The target was the DNA mismatch repair protein MutT from Actinomycetes.

Target sequence: MDIRVAAYGVIVDNDRILLAHWNEGGRSGWTLPGGGIDPGEDPVDAVVREIAEETGYEAVAGDLLGIDSHIVPAEARFVEDAGPLHALRIVYRASVVGGTLTNELDGTTDEARWFPLHSIPSRRVELVNVALGMAGLA

Starting minibinder sequence: QETARERRLDRDGRAIMESEDHELAQFGFEQLVKEDLGLESLSRSQLMDQFSEFARFIREGRGTPAEFFERLAERYR

Folding the sequences together gives this model.
């Protein structure tokens, strides 16, 4: 069974949440800043790195809000003989401590933006809803 | 134009196949089915089943992503 581990940040300031706009091959939607953890990388370092890459901000990770865990069945995998995938998503509360909002170049996200918590875009992945729940904001 | 549609469906389908994030892949698949194919009435369960069928279609070498999506559009129109 393959395992994928990723780390994400819930960044809220003045009743606004920071989201990143995923865009690959003409498909797009809003998600949390974050992504896969590199080999040997601590999850807190991964989330800080991904926030910088996707939003331009320097951030610090705070409380661990939760870990989302699920199994992608082998039937939903595109590679022959891949087997099931165990996906672990580590969610931190994080805070901006520096930097300037800047869109990622040459990555899987193309925009970062603050949204009011009462007006989060409907075109968003479920991870956003899960993380809002973890943070007590939904 | 049908050729442009085939290229777009193939491009988008390959991006779905190649995504490292399953949720993003499934989210993109659902958008393609709902928005590009116009199949807005499919339930979440039907979309998940069709995602698994897409994955199987590709693993079994049965055709291109565009071929899968055109068959899906015909089945549910």
């Amino acid at each position: 069974m393959d395992i994928r581990v990723a780390a994400y940040g819930v960044i809220v300031d003045n009743d606004r949440i920071l989201l990143a706009h995923w865009n690959e091959g003409g498909r797009s939607g809003w998600t949390l800043p974050g992504g896969g953890i590199d080999p040997g990388e601590d999850p807190v370092d991964a989330v800080v790195r991904e926030i910088a890459e996707e939003t331009g901000y320097e951030a610090v990770a705070g409380d661990l809000l939760g870990i989302d865990s699920h199994i992608v069945p082998a039937e939903a995998r595109f590679v022959e003989d891949a087997g099931p995938l165990h996906a672990l998503r580590i969610v931190y509360r994080a805070s901006v401590v520096g930097g300037t909002l800047t869109n990622e170049l040459d990555g899987t996200t193309d925009e970062a933006r603050w949204f009011p918590l009462h007006s989060i875009p409907s075109r968003r992945v479920e991870l956003v809803n899960v993380a809002l729940g973890m943070a007590g904001l939904a | 134009q049908e050729t442009a549609r085939e290229r777009r469906l193939d491009r988008d389908g390959r991006a779905i196949m190649e995504s490292e994030d399953h949720e993003l892949a499934q989210f993109g698949f659902e958008q393609l089915v709902k928005e590009d194919l116009g199949l807005e009435s499919l339930s979440r369960s039907q979309l998940m089943d069709q995602f698994s069928e897409f994955a199987r279609f590709i693993r079994e070498g049965r055709g291109t992503p565009a071929e899968f999506f055109e068959r899906l559009a015909e089945r549910y129109r």

Every structure and binding effect described here came from computational prediction, and none was measured.

Carrying L32A, the first design formed a complex that appeared less stable in the prediction than that of the template, our best design so far and at this point the starting sequence. Leu32, on the binder's second helix, had rested against the target's Arg27, and alanine hardly reached it. Arginine has a hydrocarbon stem beneath its charged tip, and leucine probably covered that stem in a way a methyl group could not. The binder's Glu35 picked up a salt bridge to Arg27, and its Arg11 found the target's Gly25, but these did not make up the difference. Leucine stayed.

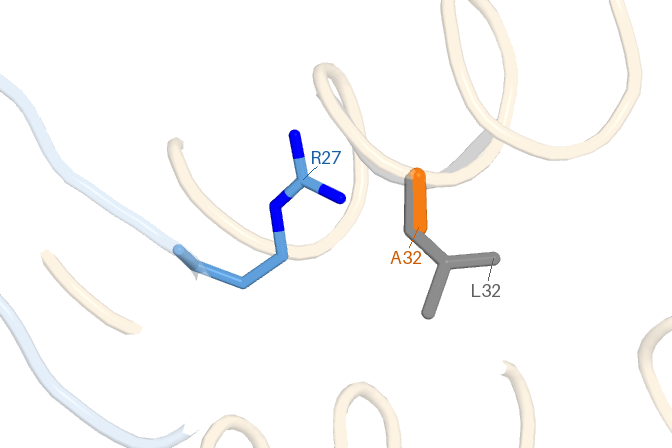
The L32A swap beside the target's Arg27, with the old side chain in gray, the new one in orange and target residues in blue. The close-ups each come from a single predicted structure, whose polar contacts are dashed; a bond that most other predictions lack is treated as absent in the text.

In comparison to the template, the binder carrying G28M showed a large loss of predicted affinity. Gly28, also on the second helix, had only grazed the target's Trp22 and Arg27. With methionine there, the binder could no longer be placed on the target with confidence, so we had no new contacts to read. My inference is that glycine's small size let the helix lie close to the target, with little room for a long side chain.

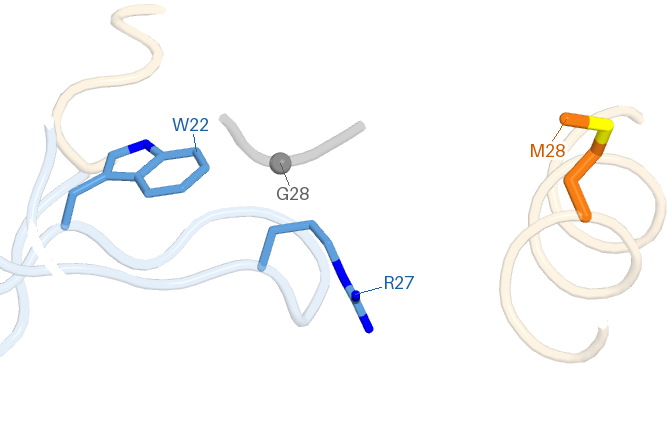
G28M laid onto the template's pose, near the target's Trp22 and Arg27.

Our calculations indicated that M17V strongly disfavored complex formation. Met17 reached from the binder's first helix to Phe78, an aromatic residue on a target loop, and the valine design had no reliable binding pose. Both side chains are hydrophobic, but valine is shorter, branches next to the backbone and is less comfortable in a helix. Either lost reach or a disturbed helix could have been responsible.

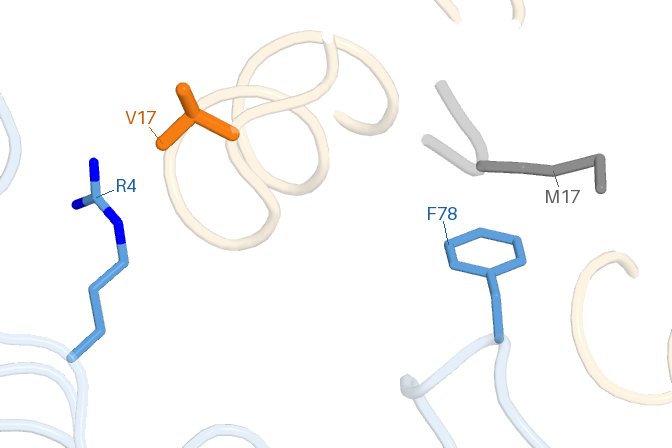
M17V superimposed on the template's pose, with the target's Arg4 and Phe78.

For the E20P variant, the predicted strength of binding persisted at about the template's level. Glu20 sat in the loop between the binder's first and second helices, where it hydrogen-bonded to the target's Arg4 through its backbone. Proline kept that bond, which suggests that the acidic side chain had added little and that the loop could accept a rigid residue. With no clear gain, the swap was not carried forward.

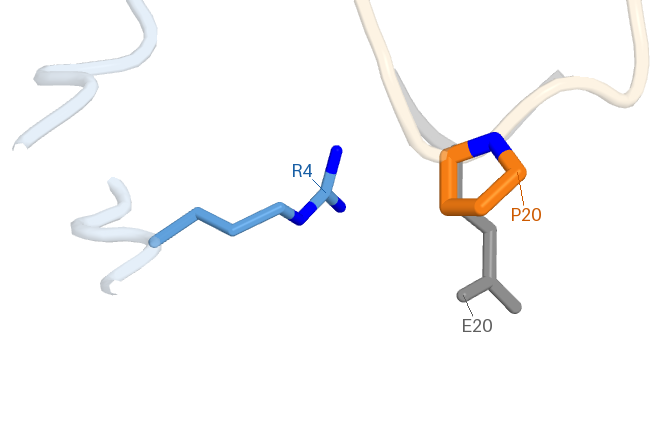
E20P in the binder's loop, next to the target's Arg4.

With E35I, the modelled complex appeared less stable than the template's. Glu35, on the second helix, had formed a salt bridge with the target's Arg123, whereas isoleucine had no charge to offer and only brushed it. Nearby, the binder's Gln31 lost its hydrogen bond to the backbone of the target's Ser28, and Leu32 came away from Arg27. The charge pair may therefore have helped seat this whole stretch of helix, and we kept the glutamate.

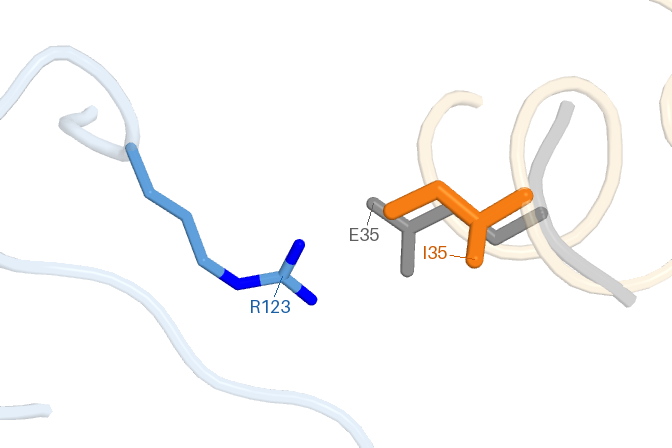
E35I and the target's Arg123.

Relative to the template, the binder carrying H22N lost predicted affinity. His22, near the start of the second helix, had packed against the target's Val72, and asparagine did too, so the local contact did not explain the result. The losses were further away: Leu32 left the target's Arg27, and the binder's Arg59 lost both its packing and its backbone hydrogen bond with the target's Glu75. Perhaps the larger histidine ring held the binder at a better angle.

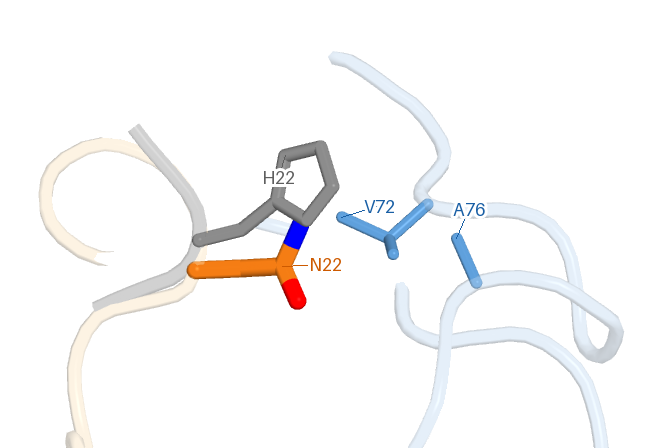
H22N beside the target's Val72 and Ala76.

The calculations indicated that F27A heavily disfavored the complex. Phe27 projected from the second helix into a site formed by the target's Trp22, Gly29, Arg123, Arg124 and Val125. Alanine touched only Trp22. A phenyl ring is well suited to lying among a tryptophan, a valine and arginine stems, and removing it presumably left that site largely empty. New packing by the binder's Glu23 on the target's Leu127, and by its Ala55 on Arg77, was no substitute.

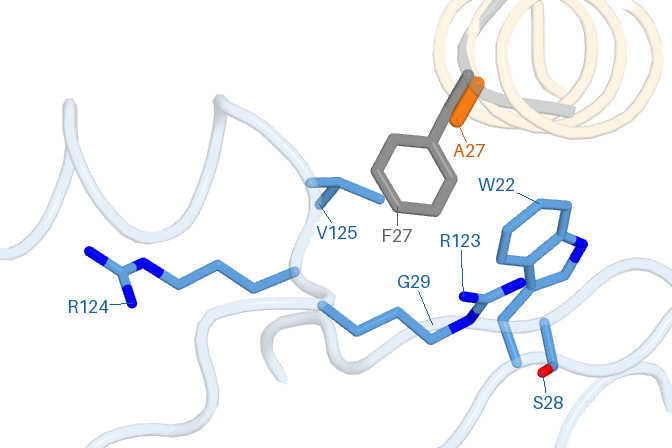
F27A among the target's Trp22, Ser28, Gly29, Arg123, Arg124 and Val125.

For the Q31E variant, the computed strength of binding shrank. Gln31, one helical turn beyond Phe27, had hydrogen-bonded to the backbone of the target's Ser28. Glutamate gave up that bond, packing instead against the target's Arg123 and forming a salt bridge with it. Glutamine's amide can donate a hydrogen bond, which a charged carboxylate cannot, and Arg123 already had a partner in the binder's Glu35. So an extra salt bridge seems to have been worth less than the neutral bond it replaced.

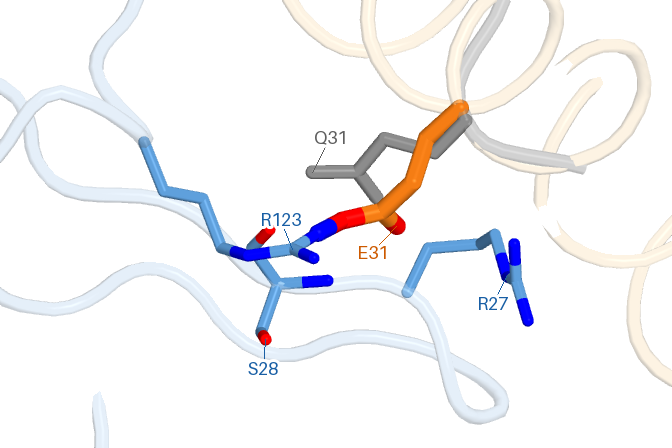
Q31E with the target's Arg27, Ser28 and Arg123.

Carrying E23V, the complex appeared far less stable in the prediction than the template's. Glu23, early in the second helix, had formed a salt bridge with the target's Arg89, packed against Val125 and Glu126, and hydrogen-bonded to the backbone of Glu126 and Leu127. The start of a target helix, as here, typically exposes backbone NH groups that welcome a negative charge. Valine could supply neither the charge nor those bonds, which probably explains why no trustworthy pose emerged.

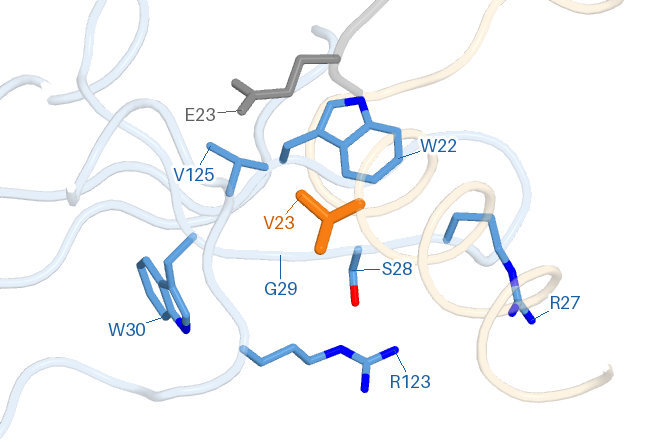
E23V placed on the template's pose, with the target's Trp22, Arg27, Ser28, Gly29, Trp30, Arg123 and Val125.

Compared with the template, the binder carrying A55P showed a steep drop in predicted affinity. Ala55 lay within the third helix, against the target's Ala76 and Phe78. Proline still touched both, but the pose shifted. The binder's Phe51 lost Ala76, its Ile58 lost Phe78, and even the backbone bond from Glu20 to the target's Arg4 disappeared. Proline lacks the backbone NH that a helix relies on, so it likely distorted the surface that cradled this target loop.

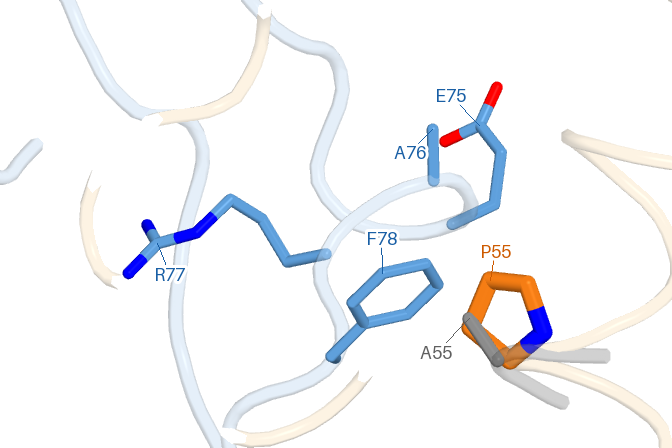
A55P against the target's Glu75, Ala76, Arg77 and Phe78.

Our calculations indicated that S52I favored complex formation. Ser52, on the third helix, had touched the target's Glu75, and isoleucine extended that packing to Ala76. A larger hydrophobic side chain plausibly covered the alanine's methyl group and the glutamate's stem more fully. The gain came even though the target's Arg27 changed partners, leaving the binder's Asp12, Leu32 and Asp36 and settling against Ile16. This design became the new template.

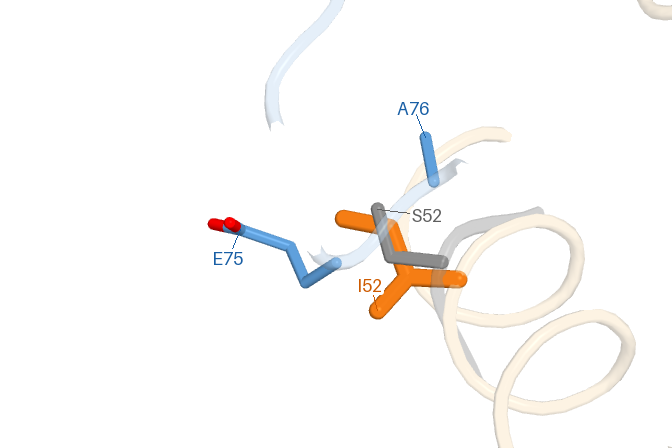
S52I beside the target's Glu75 and Ala76.

For the G28Q variant, built on that new template, predicted binding weakened sharply. Where glycine had scarcely met the target's Trp22 and Arg27, glutamine packed against both. Arg27 also left the binder's Ile16 and formed salt bridges with its Asp12, Glu35 and Asp36. The added contacts would have suggested the opposite outcome. Since both methionine and glutamine fared badly here, crowding seems the likeliest cause, whether the side chain was greasy or polar. Glycine stayed.

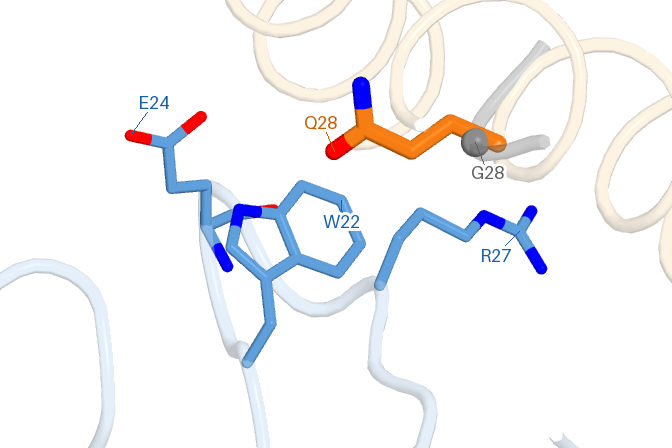
G28Q near the target's Trp22, Glu24 and Arg27.

With S19N added, the modelled complex appeared more stable than the template's. Ser19, in the loop before the second helix, had lightly touched the target's Glu24, and asparagine skimmed both Glu24 and Trp22. Meanwhile, the target's Arg27 left Ile16, recovered its salt bridges to the binder's Asp12 and Asp36, and packed against Leu32 again. That rearrangement may have helped, or asparagine may have suited the loop's shape, but its own faint contacts explained little. The template now carried both S52I and S19N.

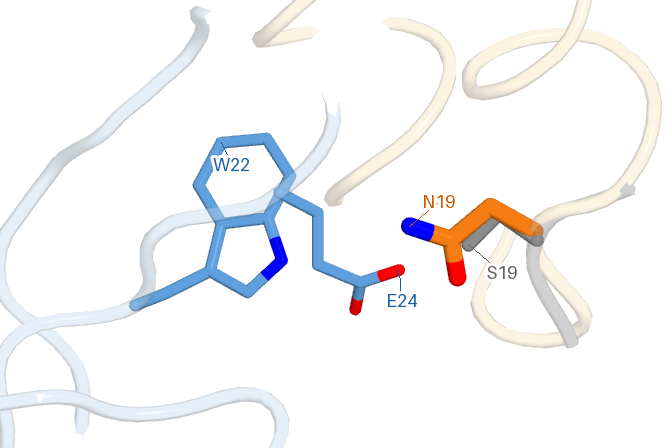
S19N with the target's Trp22 and Glu24.

In comparison to this template, the binder carrying I58M showed essentially no change in predicted affinity. Ile58, on the third helix, had packed against the target's Phe78, while methionine made only glancing contact. The binder's Met17, Phe51, Phe54 and Ala55 also surrounded that ring, which may be why looser packing by another hydrophobic residue was tolerated. We retained isoleucine.

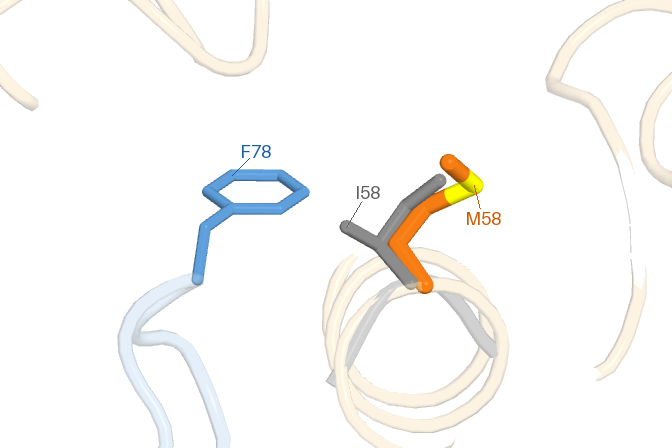
I58M next to the target's Phe78.

By our calculations, R59I strongly disfavored complex formation. Arg59 had stretched from the third helix along the target's Glu75, Arg77, Phe78, Val79 and Glu80, hydrogen-bonding to the backbone of Glu75 and Arg77. The isoleucine design yielded no dependable pose. A short, branched hydrocarbon could neither span that loop nor donate hydrogen bonds to its backbone, and either shortcoming might have mattered.

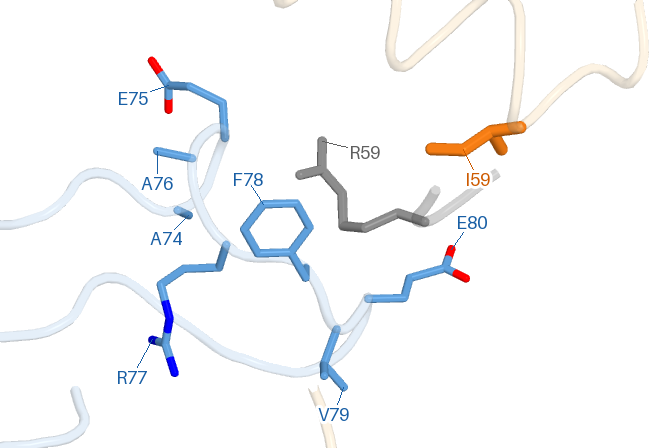
R59I laid onto the template's pose, along the target loop from Ala74 to Glu80.

For the R59K variant, the predicted strength of binding held about level. Lysine kept arginine's packing from the target's Arg77 through Glu80, along with the backbone hydrogen bond to Arg77, and exchanged the contacts with Glu75 for a bond to the backbone of Ala74. Set beside the isoleucine result, this suggested that the position needed a long, positively charged hydrogen-bond donor, and that either basic residue would serve. Arginine remained in the template.

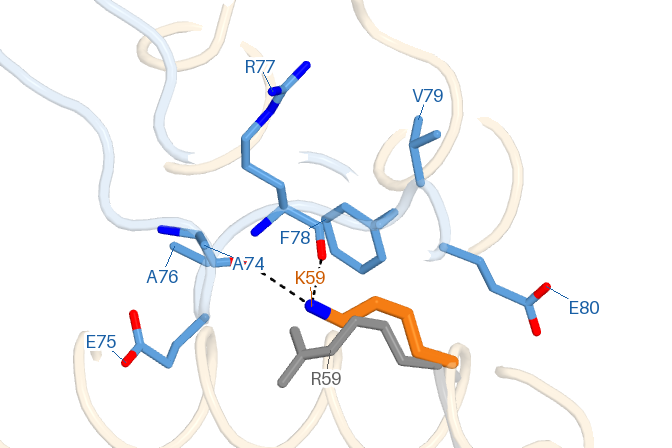
R59K along the target loop from Ala74 to Glu80.

The best design overall was therefore the starting minibinder with S52I and S19N. It had a confidently modelled interface and was predicted to bind better than the start.

Final sequence: QETARERRLDRDGRAIMENEDHELAQFGFEQLVKEDLGLESLSRSQLMDQFIEFARFIREGRGTPAEFFERLAERYR

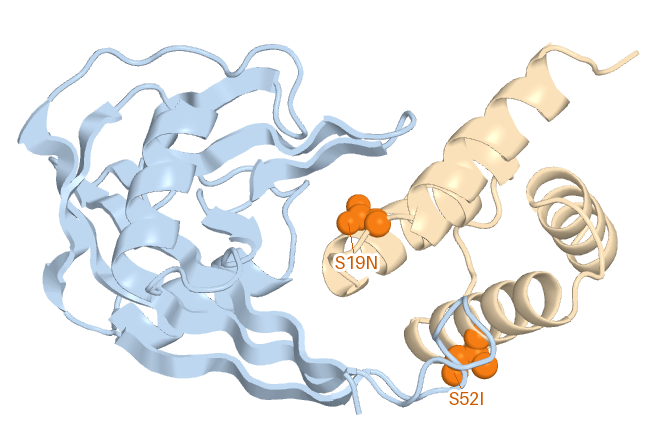
The whole final complex, with the target in pale blue, the binder in pale orange and the changed side chains, Asn19 and Ile52, as orange spheres.

So what does this target want? On the binder's second helix, the predictions favor an acid at position 23 for the target's Arg89 and the backbone of Glu126 and Leu127, an aromatic ring at 27 for the site between Trp22 and Val125, and glycine at 28. Supporting these, they favor histidine at 22, a neutral amide at 31 for the backbone of Ser28, leucine at 32 for Arg27 and an acid at 35 for Arg123, with asparagine at 19 in the preceding loop.

Around the target loop bearing Phe78, they favor a hydrophobic cradle that includes the binder's Met17, Ile52 and Ala55, with arginine or lysine at 59 to bond to the loop's backbone. Positions 20 and 58 had some latitude. The predictions argue against long side chains at 28, proline at 55, shrinking the residues at 17, 27 or 32, and hydrophobic replacements for the charges at 23, 35 or 59. They also caution against adding salt bridges for their own sake, since several designs gained them and were still expected to bind more weakly.